# Mutating a nanobody against a cyanobacterial coiled-coil protein

The target was a coiled coil domain-containing protein from Cyanophyceae, possibly a single domain of it, and the binder was a 121-residue nanobody.

Target: MNMPTETKQAYQEKVKAQLDKLNAQIDELKAKADQAKADASVEFNTKLEELYTRRDAAQAKFAEMQQASEDAWHEIREGFENAWNELGKAFENAQRQFGQ

Starting design: QVQLVESGGGLVQAGGSLRLSCAASGFTYSIQPVAWYRQAPGKEREWVAAINLGDGTTRYADSVKGRFTISRDNAKNTVYLQMNSLKPEDTAVYYCNVEALNRAGILYFYWGQGTQVTVSA

Computed backbone of the complex, before any changes:
């Protein structure tokens, strides 16, 4: 169980691992699209651009949370979690659009 | 769409009891941890209690041990926080929180909008 005062570091480690995993999945998706020489439809390219935008937003919020004091990090955590959830939705949308 | 809805808050005199509910819709619980947090005005949000829906294991912050009980009703997709022997210091907005993996293995974070608990002296 993650105690908020003892778990900022554990929370950030968990989130970093999830970011690394999703980044790898995004890279794989892009590579498969490139390899198929899919002139990615306008829809797919639009989804991919949204995905990169959401990834950048989530990573920026994560960096902000890492710099925050113990007193402030929970408020920033909420903003990060919102950005993260939007990134997850964008990835699912891009994944569906490409081929499955 | 996924929603968490807290209910059961209110005004109660010190020494009284309240039972809070956190009802989930839009996904099926199975093994996720569910936690209660609270936030008093001008203070940092703090963890209160948690339950692992898979095995029923519970944990409590020291400040509420012996007074609060977290429990679940799997059939209703609902987690409860029974709060007894309430003190003015328990006055806060109470939130429930869930971390859930979707079918693609992507972690999502959900918070309810909170329910106000006010304990008068």
């Amino acid at each position: 169980m993650n105690m908020p005062t003892e778990t900022k570091q554990a929370y950030q480690e968990k989130v970093k691992a999830q970011l690394d995993k999703l980044n790898a999945q995004i890279d794989e998706l892009k590579a498969k699209a490139d390899q198929a020489k899919a002139d990615a439809s306008v829809e797919f390219n639009t989804k991919l651009e949204e995905l990169y935008t959401r990834r950048d937003a989530a990573q920026a919020k994560f960096a902000e949370m890492q710099q925050a004091s113990e007193d402030a990090w929970h408020e920033i955590r909420e903003g990060f979690e919102n950005a993260w959830n939007e990134l997850g939705k964008a990835f699912e949308n891009a994944q569906r659009q490409f081929g499955q | 769409q996924v929603q968490l809805v807290e209910s059961g808050g209110g005004l109660v005199q010190a020494g009284g009891s309240l039972r809070l509910s956190c009802a989930a819709s839009g996904f099926t619980y199975s093994i996720q941890p569910v936690a209660w947090y609270r936030q008093a005005p001008g203070k940092e949000r703090e963890w209160v209690a948690a339950i692992n829906l898979g095995d029923g294991t519970t944990r409590y912050a020291d400040s509420v041990k012996g007074r609060f009980t977290i429990s679940r009703d799997n059939a209703k997709n609902t987690v409860y926080l029974q709060m007894n022997s309430l003190k003015p210091e328990d006055t806060a907005v109470y939130y429930c929180n869930v971390e859930a993996l979707n079918r693609a293995g992507i972690l999502y974070f959900y918070w309810g909008q909170g329910t106000q608990v006010t304990v008068s002296a």

Residues are numbered sequentially along each chain, not by an antibody scheme. All structures and binding outcomes here were computed, and none was measured.

The starting design laid CDR3 against the target's helices. Binder Glu99 formed a salt bridge with target Lys14, while binder residues 105 to 109 reached target Gln18, Lys21 and the stretch from Glu81 to Glu92. Binder Trp47 and Ala50 met the target's N-terminus, and binder Glu44 sat near the like-charged target Asp71.

Each mutant was made from the current lead, the best design up to that point, and replaced it only if predicted to bind better.

## Gln32Leu

Gln32Leu was evaluated and predicted to bind more weakly than the current lead. This CDR1 glutamine had no stable contact with the target, yet the leucine mutant could not be placed reliably. The contacts did not explain the loss.

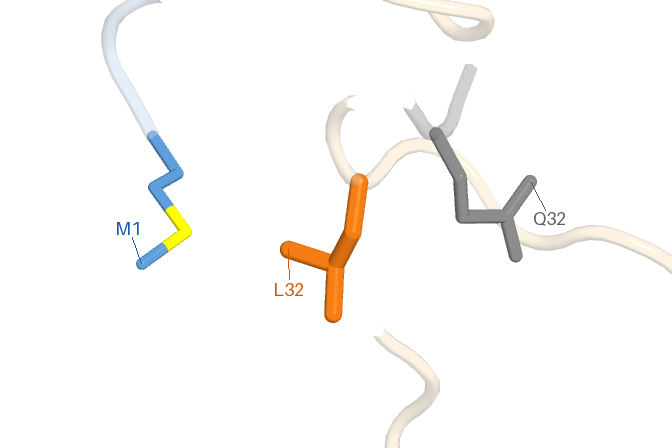
Gln32Leu near target Met1, with the old side chain in gray, the new one in orange and target residues in blue. These views use one predicted model apiece and draw its polar contacts as dashes; the text goes by what most predictions agree on, which may be fewer bonds.

## Ile106Thr + Leu107Tyr

With Ile106Thr + Leu107Tyr present, the binder's hold was predicted to loosen greatly. In CDR3, Ile106 had rested on target Phe91, while Leu107 lay against target Gln18 and hydrogen-bonded through its backbone to target Trp84. No dependable pose remained. Lost hydrophobic surface at 106 or added bulk at 107 could have been responsible.

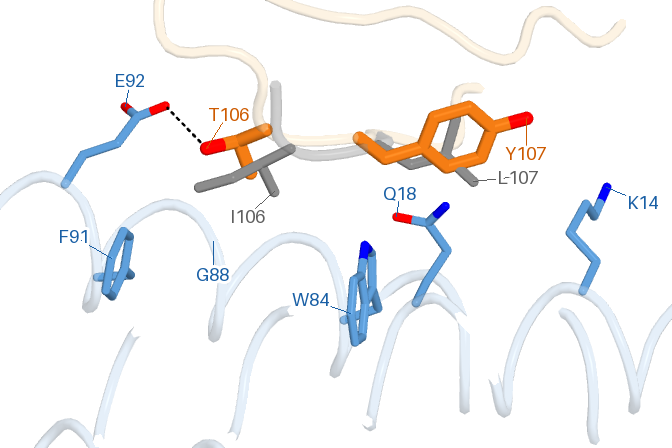
Ile106Thr + Leu107Tyr with target Gln18, Trp84 and Phe91.

## Phe109Tyr

Phe109Tyr seemed to leave predicted affinity lower. The CDR3 phenylalanine had nestled against target Glu81 and Trp84, with a backbone hydrogen bond to target Asn85. The mutant's placement was uncertain, suggesting that the site had little room for an added hydroxyl, or no partner for it.

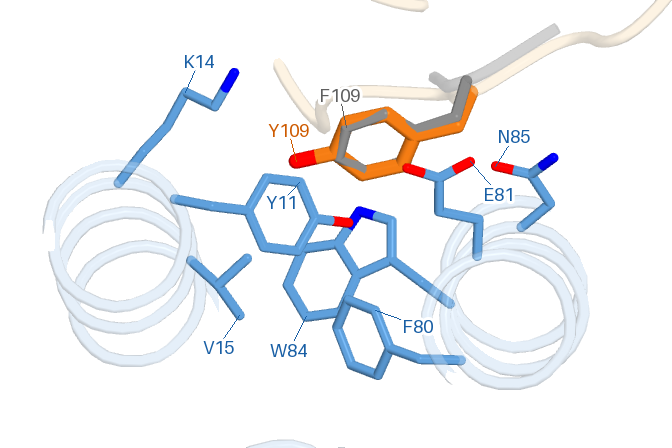
Phe109Tyr among target Tyr11, Glu81, Trp84 and Asn85.

## Glu99Tyr + Phe109Asn

Taken as a pair, Glu99Tyr + Phe109Asn looked likely, in the model, to bind far less tightly than the current lead. It removed both the charge that paired with target Lys14 and the ring beside target Trp84. Either loss might explain why no credible complex emerged.

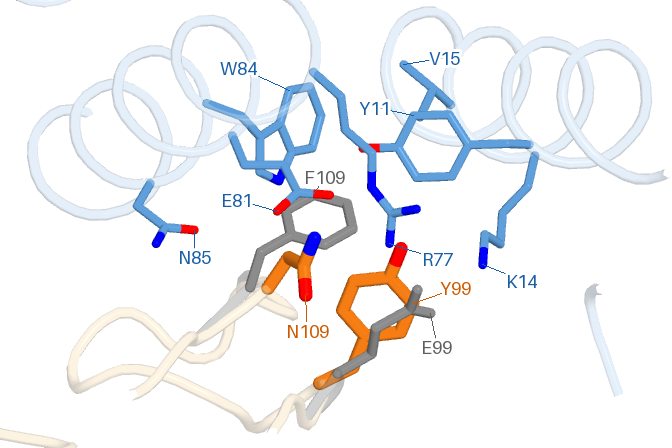
Glu99Tyr + Phe109Asn laid onto the earlier design's pose, with target Lys14, Glu81 and Trp84.

## Glu99Phe + Ile106Leu

The affinity of Glu99Phe + Ile106Leu was estimated to be far below the current lead's. Phenylalanine could not keep the salt bridge to target Lys14, and leucine reshaped the side chain that had met target Phe91. The pose was unresolved. Losing the charge seemed the more drastic change, but neither mutation was tested separately.

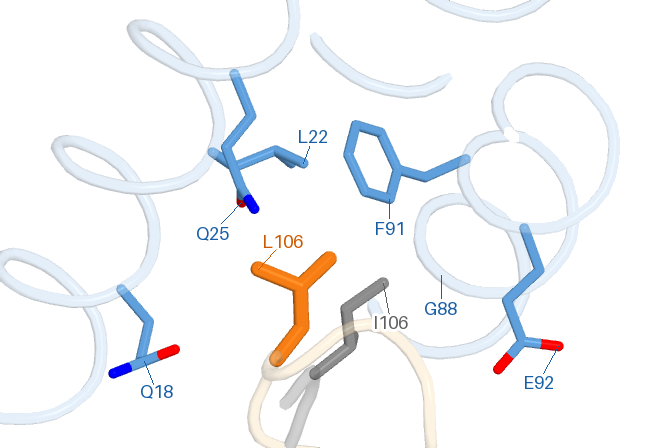
Ile106Leu with target Leu22, Gln25 and Phe91.

## Ala35Phe

When Ala35Phe was examined, the predicted result was a large loss of binding. The CDR1 alanine had only grazed target Met1, and the mutant found no convincing fit. A large ring here may have crowded the target's N-terminus or the nanobody's own side chains.

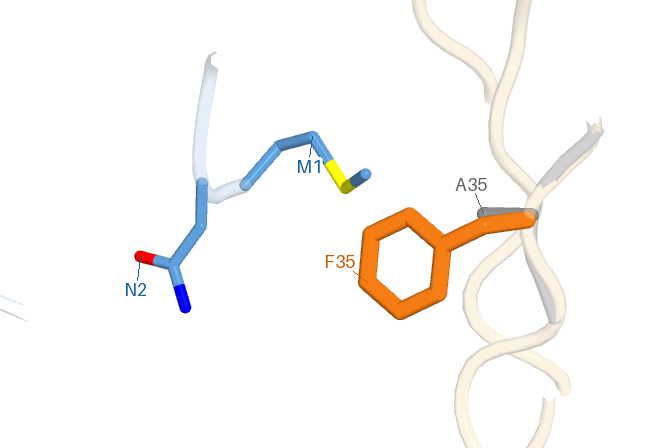
Ala35Phe laid onto the earlier design's pose, beside target Met1 and Asn2.

## Tyr108Lys

Tyr108Lys was predicted to bind more weakly than the current lead. The CDR3 tyrosine had covered target Asn85 and Gly88, hydrogen-bonding to target Glu92 and the backbone of target Gly88 and Lys89. The lysine mutant had no trustworthy pose. A flexible chain probably covered the helix surface beside a glycine less well than a flat ring.

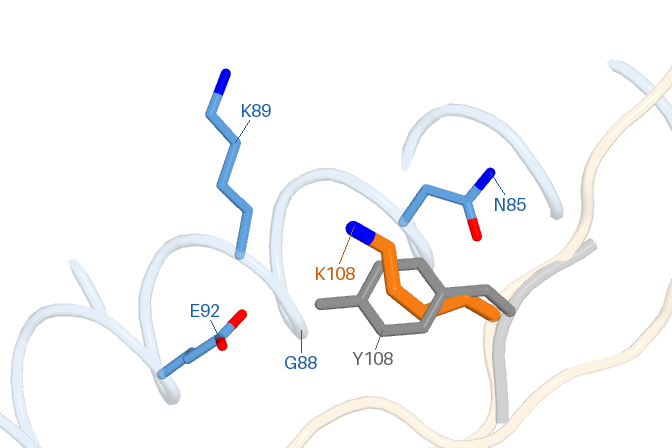
Tyr108Lys against target Asn85, Gly88, Lys89 and Glu92.

## Gly105Ala + Leu107Ser

Given Gly105Ala + Leu107Ser, the modelled grip loosened sharply. Binder Gly105 had made a backbone hydrogen bond to target Lys21, and Leu107 had spanned target Gln18 and Trp84. The mutant could not be positioned with confidence. Serine gave up most of leucine's nonpolar surface, a plausible cause, though the alanine may have contributed.

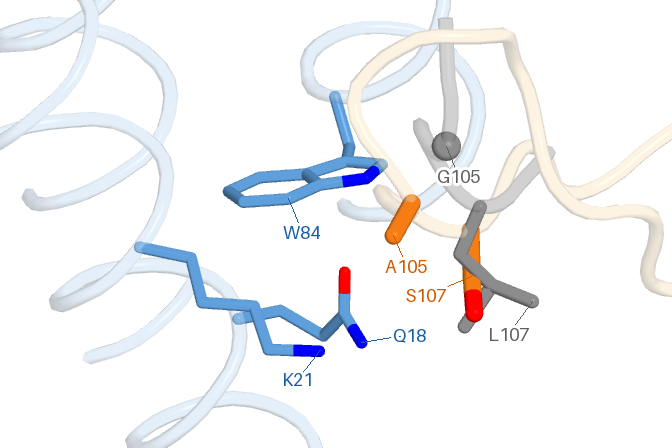
Gly105Ala + Leu107Ser with target Gln18, Lys21 and Trp84.

## Ile106Trp + Tyr108Gln

Ile106Trp + Tyr108Gln appeared to lower predicted affinity. It put a much larger side chain where isoleucine had met target Phe91 and took the ring away from target Asn85 and Gly88. With no settled pose, crowding and lost coverage could not be told apart.

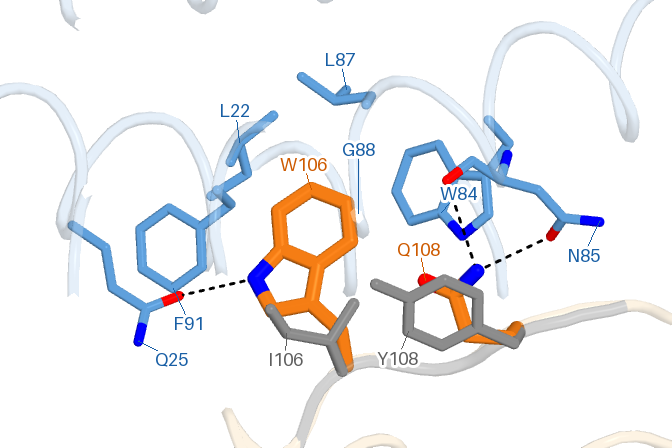
Ile106Trp + Tyr108Gln with target Trp84, Asn85, Gly88 and Phe91.

## Ala104Ile

Taken alone, Ala104Ile was expected to bind more tightly than the current lead. The CDR3 alanine had only brushed target Gln25 and Gln95, whereas isoleucine reached target Phe91 and made a backbone hydrogen bond to target Gln25. Binder Leu107 also gained contact with target Lys14 and a backbone hydrogen bond to target Gln18. The larger hydrophobic side chain may have seated the whole loop better. This mutant became the current lead.

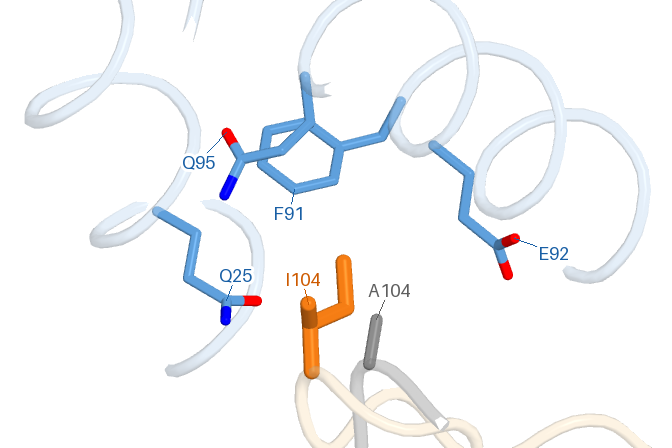
Ala104Ile with target Gln25, Phe91 and Gln95.

## Asn52Asp

The affinity of Asn52Asp was estimated to be close to the current lead's. In CDR2, aspartate lay against target Met3, which asparagine had scarcely reached. The new charge found no partner, and the mutation was not adopted at this point.

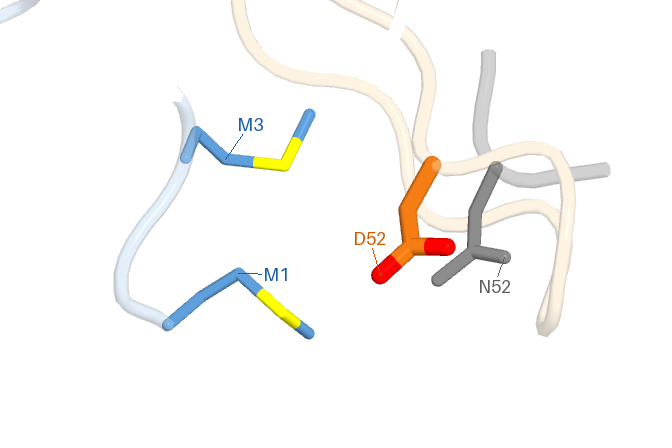
Asn52Asp beside target Met1 and Met3.

## Tyr29Phe + Arg59Asp

For Tyr29Phe + Arg59Asp, the computed result was a loss of binding relative to the current lead. CDR1 position 29 had no lasting target contact with either ring. CDR2 position 59 still touched target Met3, and binder Thr57 gained target Met1. These contacts did not explain the loss, although reversing a charge near the acidic target Glu6 might have mattered.

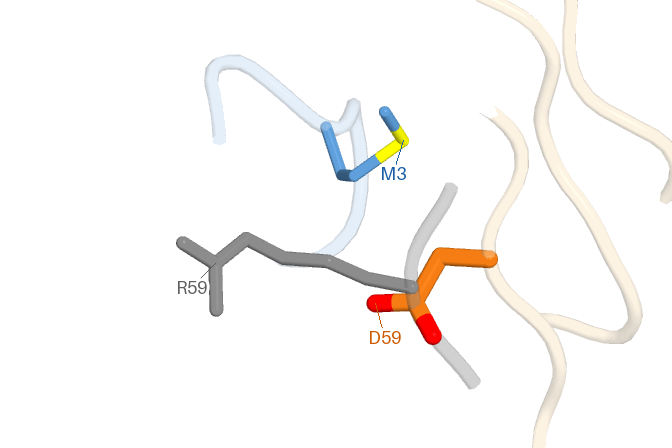
Arg59Asp beside target Met3.

## Leu101Ala + Tyr108Phe

Leu101Ala + Tyr108Phe was evaluated and predicted to bind more strongly than the current lead. CDR3 position 101 stayed clear of the target. Phe108 lost the tyrosine's hydrogen bonds but still covered target Asn85, Gly88 and Lys89 and now lay against target Glu92, suggesting that the ring mattered more than the hydroxyl.

Nearby, binder Ile104 left target Phe91 to rest on target Gln25, and its backbone hydrogen bond moved to target Lys21. That of binder Gly105 moved from target Lys21 to Gln18. Neither mutation could be credited alone, and both were carried forward.

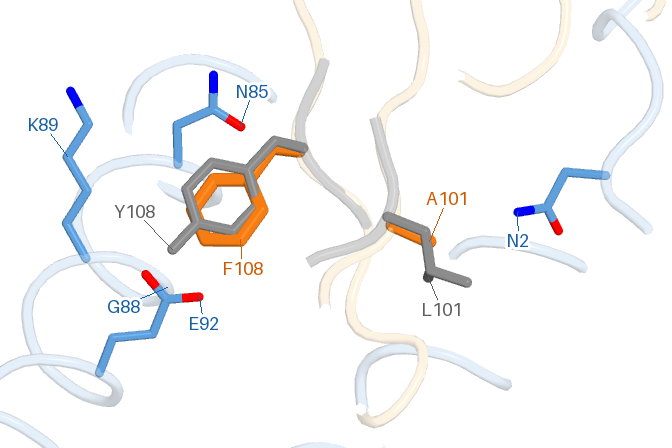
Leu101Ala + Tyr108Phe with target Asn85, Gly88, Lys89 and Glu92.

## Arg59Tyr + Ile106Gln

With Arg59Tyr + Ile106Gln, the binder's hold was predicted to loosen. Ile106 had by then settled against target Lys21 and Leu22, which glutamine only skimmed, perhaps because an amide suited that nonpolar surface poorly. Position 59 traded target Met3 for Pro4. Binder Trp47 gained target Pro4 and Thr5, but binder Pro33, Tyr37 and Arg45 lost contacts, so the cause remained ambiguous.

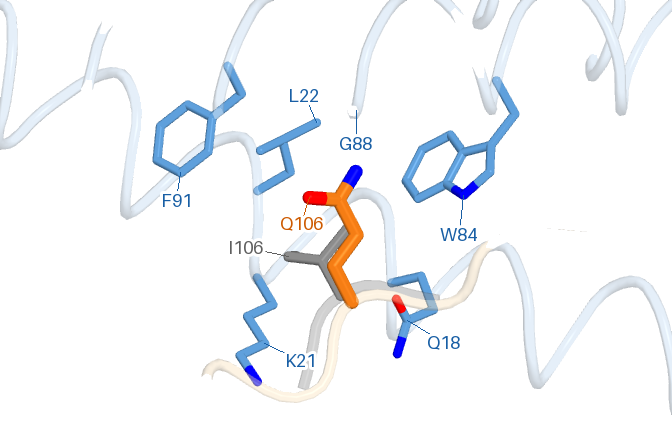
Ile106Gln among target Gln18, Lys21, Leu22 and Phe91.

## Asp55Met

Asp55Met seemed to leave predicted affinity about where it was. Neither side chain at this CDR2 position engaged the target steadily. Binder Ile106 gained target Trp84, while binder Tyr37 lost its hydrogen bond to the backbone of target Thr5 and binder Arg45 left target His74. The lead was unchanged.

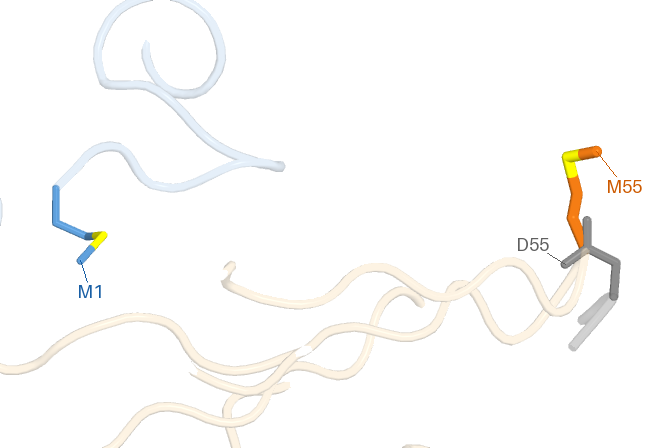
Asp55Met near target Met1.

## Gly105Ala + Phe108Tyr

Taken together, Gly105Ala + Phe108Tyr was expected to bind far less tightly than the current lead. Binder Gly105 had bonded to target Gln18 through its backbone, and Phe108 had covered target Asn85, Gly88, Lys89 and Glu92. No reliable pose was found. Earlier leads had accommodated Tyr108, so the combination may have mattered, but the contacts did not show how.

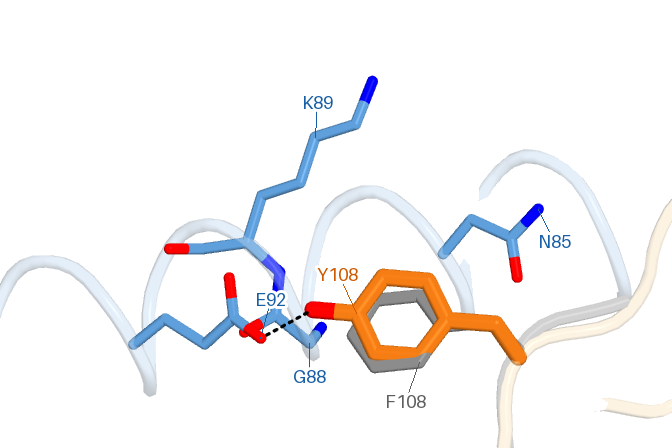
Phe108Tyr against target Asn85, Gly88, Lys89 and Glu92.

## Ala101Ser + Phe109Met

The affinity of Ala101Ser + Phe109Met was estimated to be much lower than the current lead's. Binder Ala101 had no steady contact to lose, whereas Phe109 had lain against target Glu81 and Trp84. The mutant's position was undetermined. Flexible methionine probably replaced the ring poorly, though an effect of serine on the loop could not be excluded.

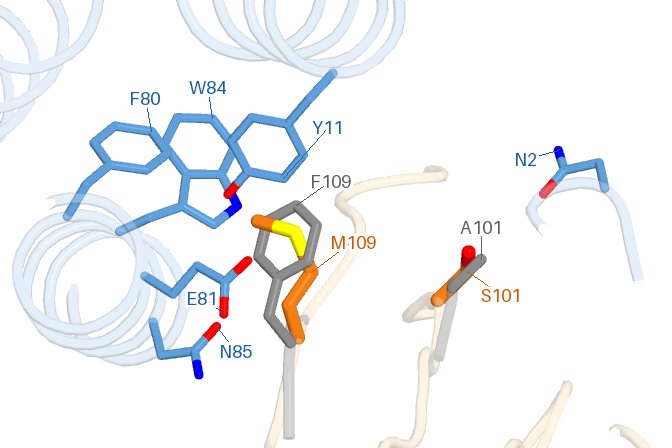
Ala101Ser + Phe109Met with target Tyr11, Glu81 and Trp84.

## Gln32Val + Gly105Ala

When Gln32Val + Gly105Ala was examined, the prediction was rough parity with the current lead. Binder position 32 still had no stable target contact, and Ala105 kept the backbone hydrogen bond to target Gln18. Binder Tyr37 and Arg45 lost their contacts with target Thr5 and His74. Alanine could thus be tolerated at 105, at least in this background. Neither mutation was kept.

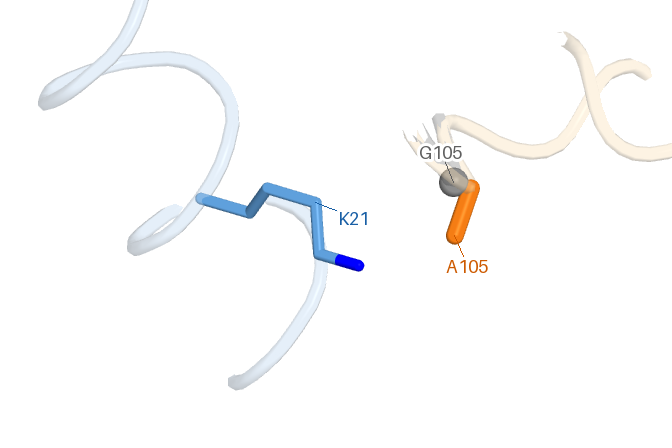
Gly105Ala beside target Lys21.

## Pro33Ile + Asn52Asp

Pro33Ile + Asn52Asp was predicted to bind far more strongly than the current lead. In CDR1, proline had touched target Met3 and Pro4, and isoleucine kept only Pro4. Asp52 gave up asparagine's faint contacts with the target's N-terminus. Binder Glu99 gained packing against target Lys14 and binder Ile106 reached target Trp84, while binder Phe108 left target Glu92.

These modest shifts did not account for the size of the gain. Asn52Asp alone had been neutral in an earlier lead, which pointed toward Pro33Ile, but the two may have cooperated. Both were kept.

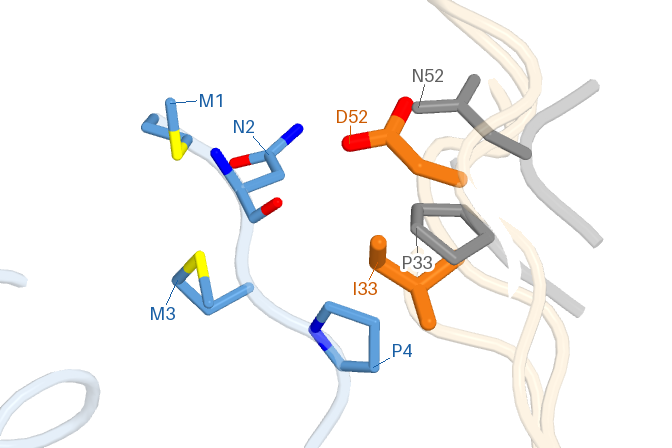
Pro33Ile + Asn52Asp with target Met1, Asn2, Met3 and Pro4.

## The resulting design

The best design carried Pro33Ile + Asn52Asp + Leu101Ala + Ala104Ile + Tyr108Phe. It was predicted to bind far better than the starting design, with a confidently modelled interface.

Final design: QVQLVESGGGLVQAGGSLRLSCAASGFTYSIQIVAWYRQAPGKEREWVAAIDLGDGTTRYADSVKGRFTISRDNAKNTVYLQMNSLKPEDTAVYYCNVEAANRIGILFFYWGQGTQVTVSA

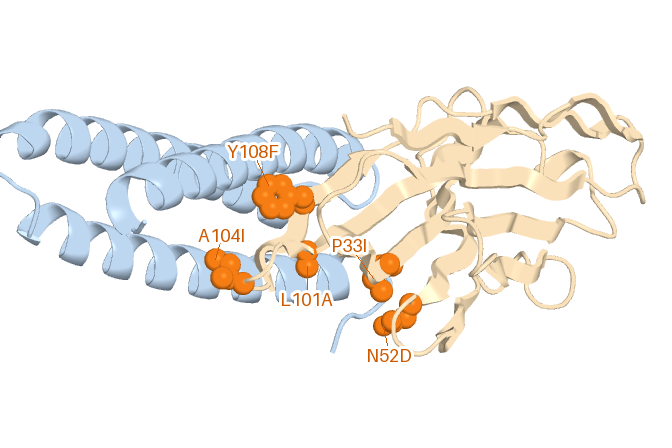
The whole final complex, with the target in pale blue, the binder in pale orange and side chains that differ from the start as orange spheres.

## What the predictions favor for this target

The predictions favored a hydrophobic CDR3 lying across the helices, secured by backbone hydrogen bonds to target Gln18, Lys21, Trp84 and Asn85. Aliphatic side chains suited binder Ile104 at target Gln25, Ile106 at target Lys21, Leu22 and Trp84, and Leu107 at target Lys14 and Gln18. Flat rings suited binder Phe108 over target Gly88 and Phe109 beside target Trp84. Small residues served at binder positions 101 and 105.

Polar contacts surrounded this core. Binder Glu99 paired with target Lys14, Arg59 with target Glu6 and Arg45 with target Glu78. Binder Tyr29 and Asn102 hydrogen-bonded to target Glu92, Tyr37 to target Arg77 and Trp111 to target Glu81. At the N-terminal loop, the favored design set binder Ile33 against target Pro4, with Asp52 making no steady contact.

The clearest changes to avoid were the single mutations Gln32Leu, Ala35Phe, Tyr108Lys and Phe109Tyr. Every mutant that replaced binder Arg59, Glu99, Ile106 or Leu107 also lost predicted affinity, though each carried a second mutation. The predictions therefore favored keeping those charges and the close nonpolar fit of CDR3.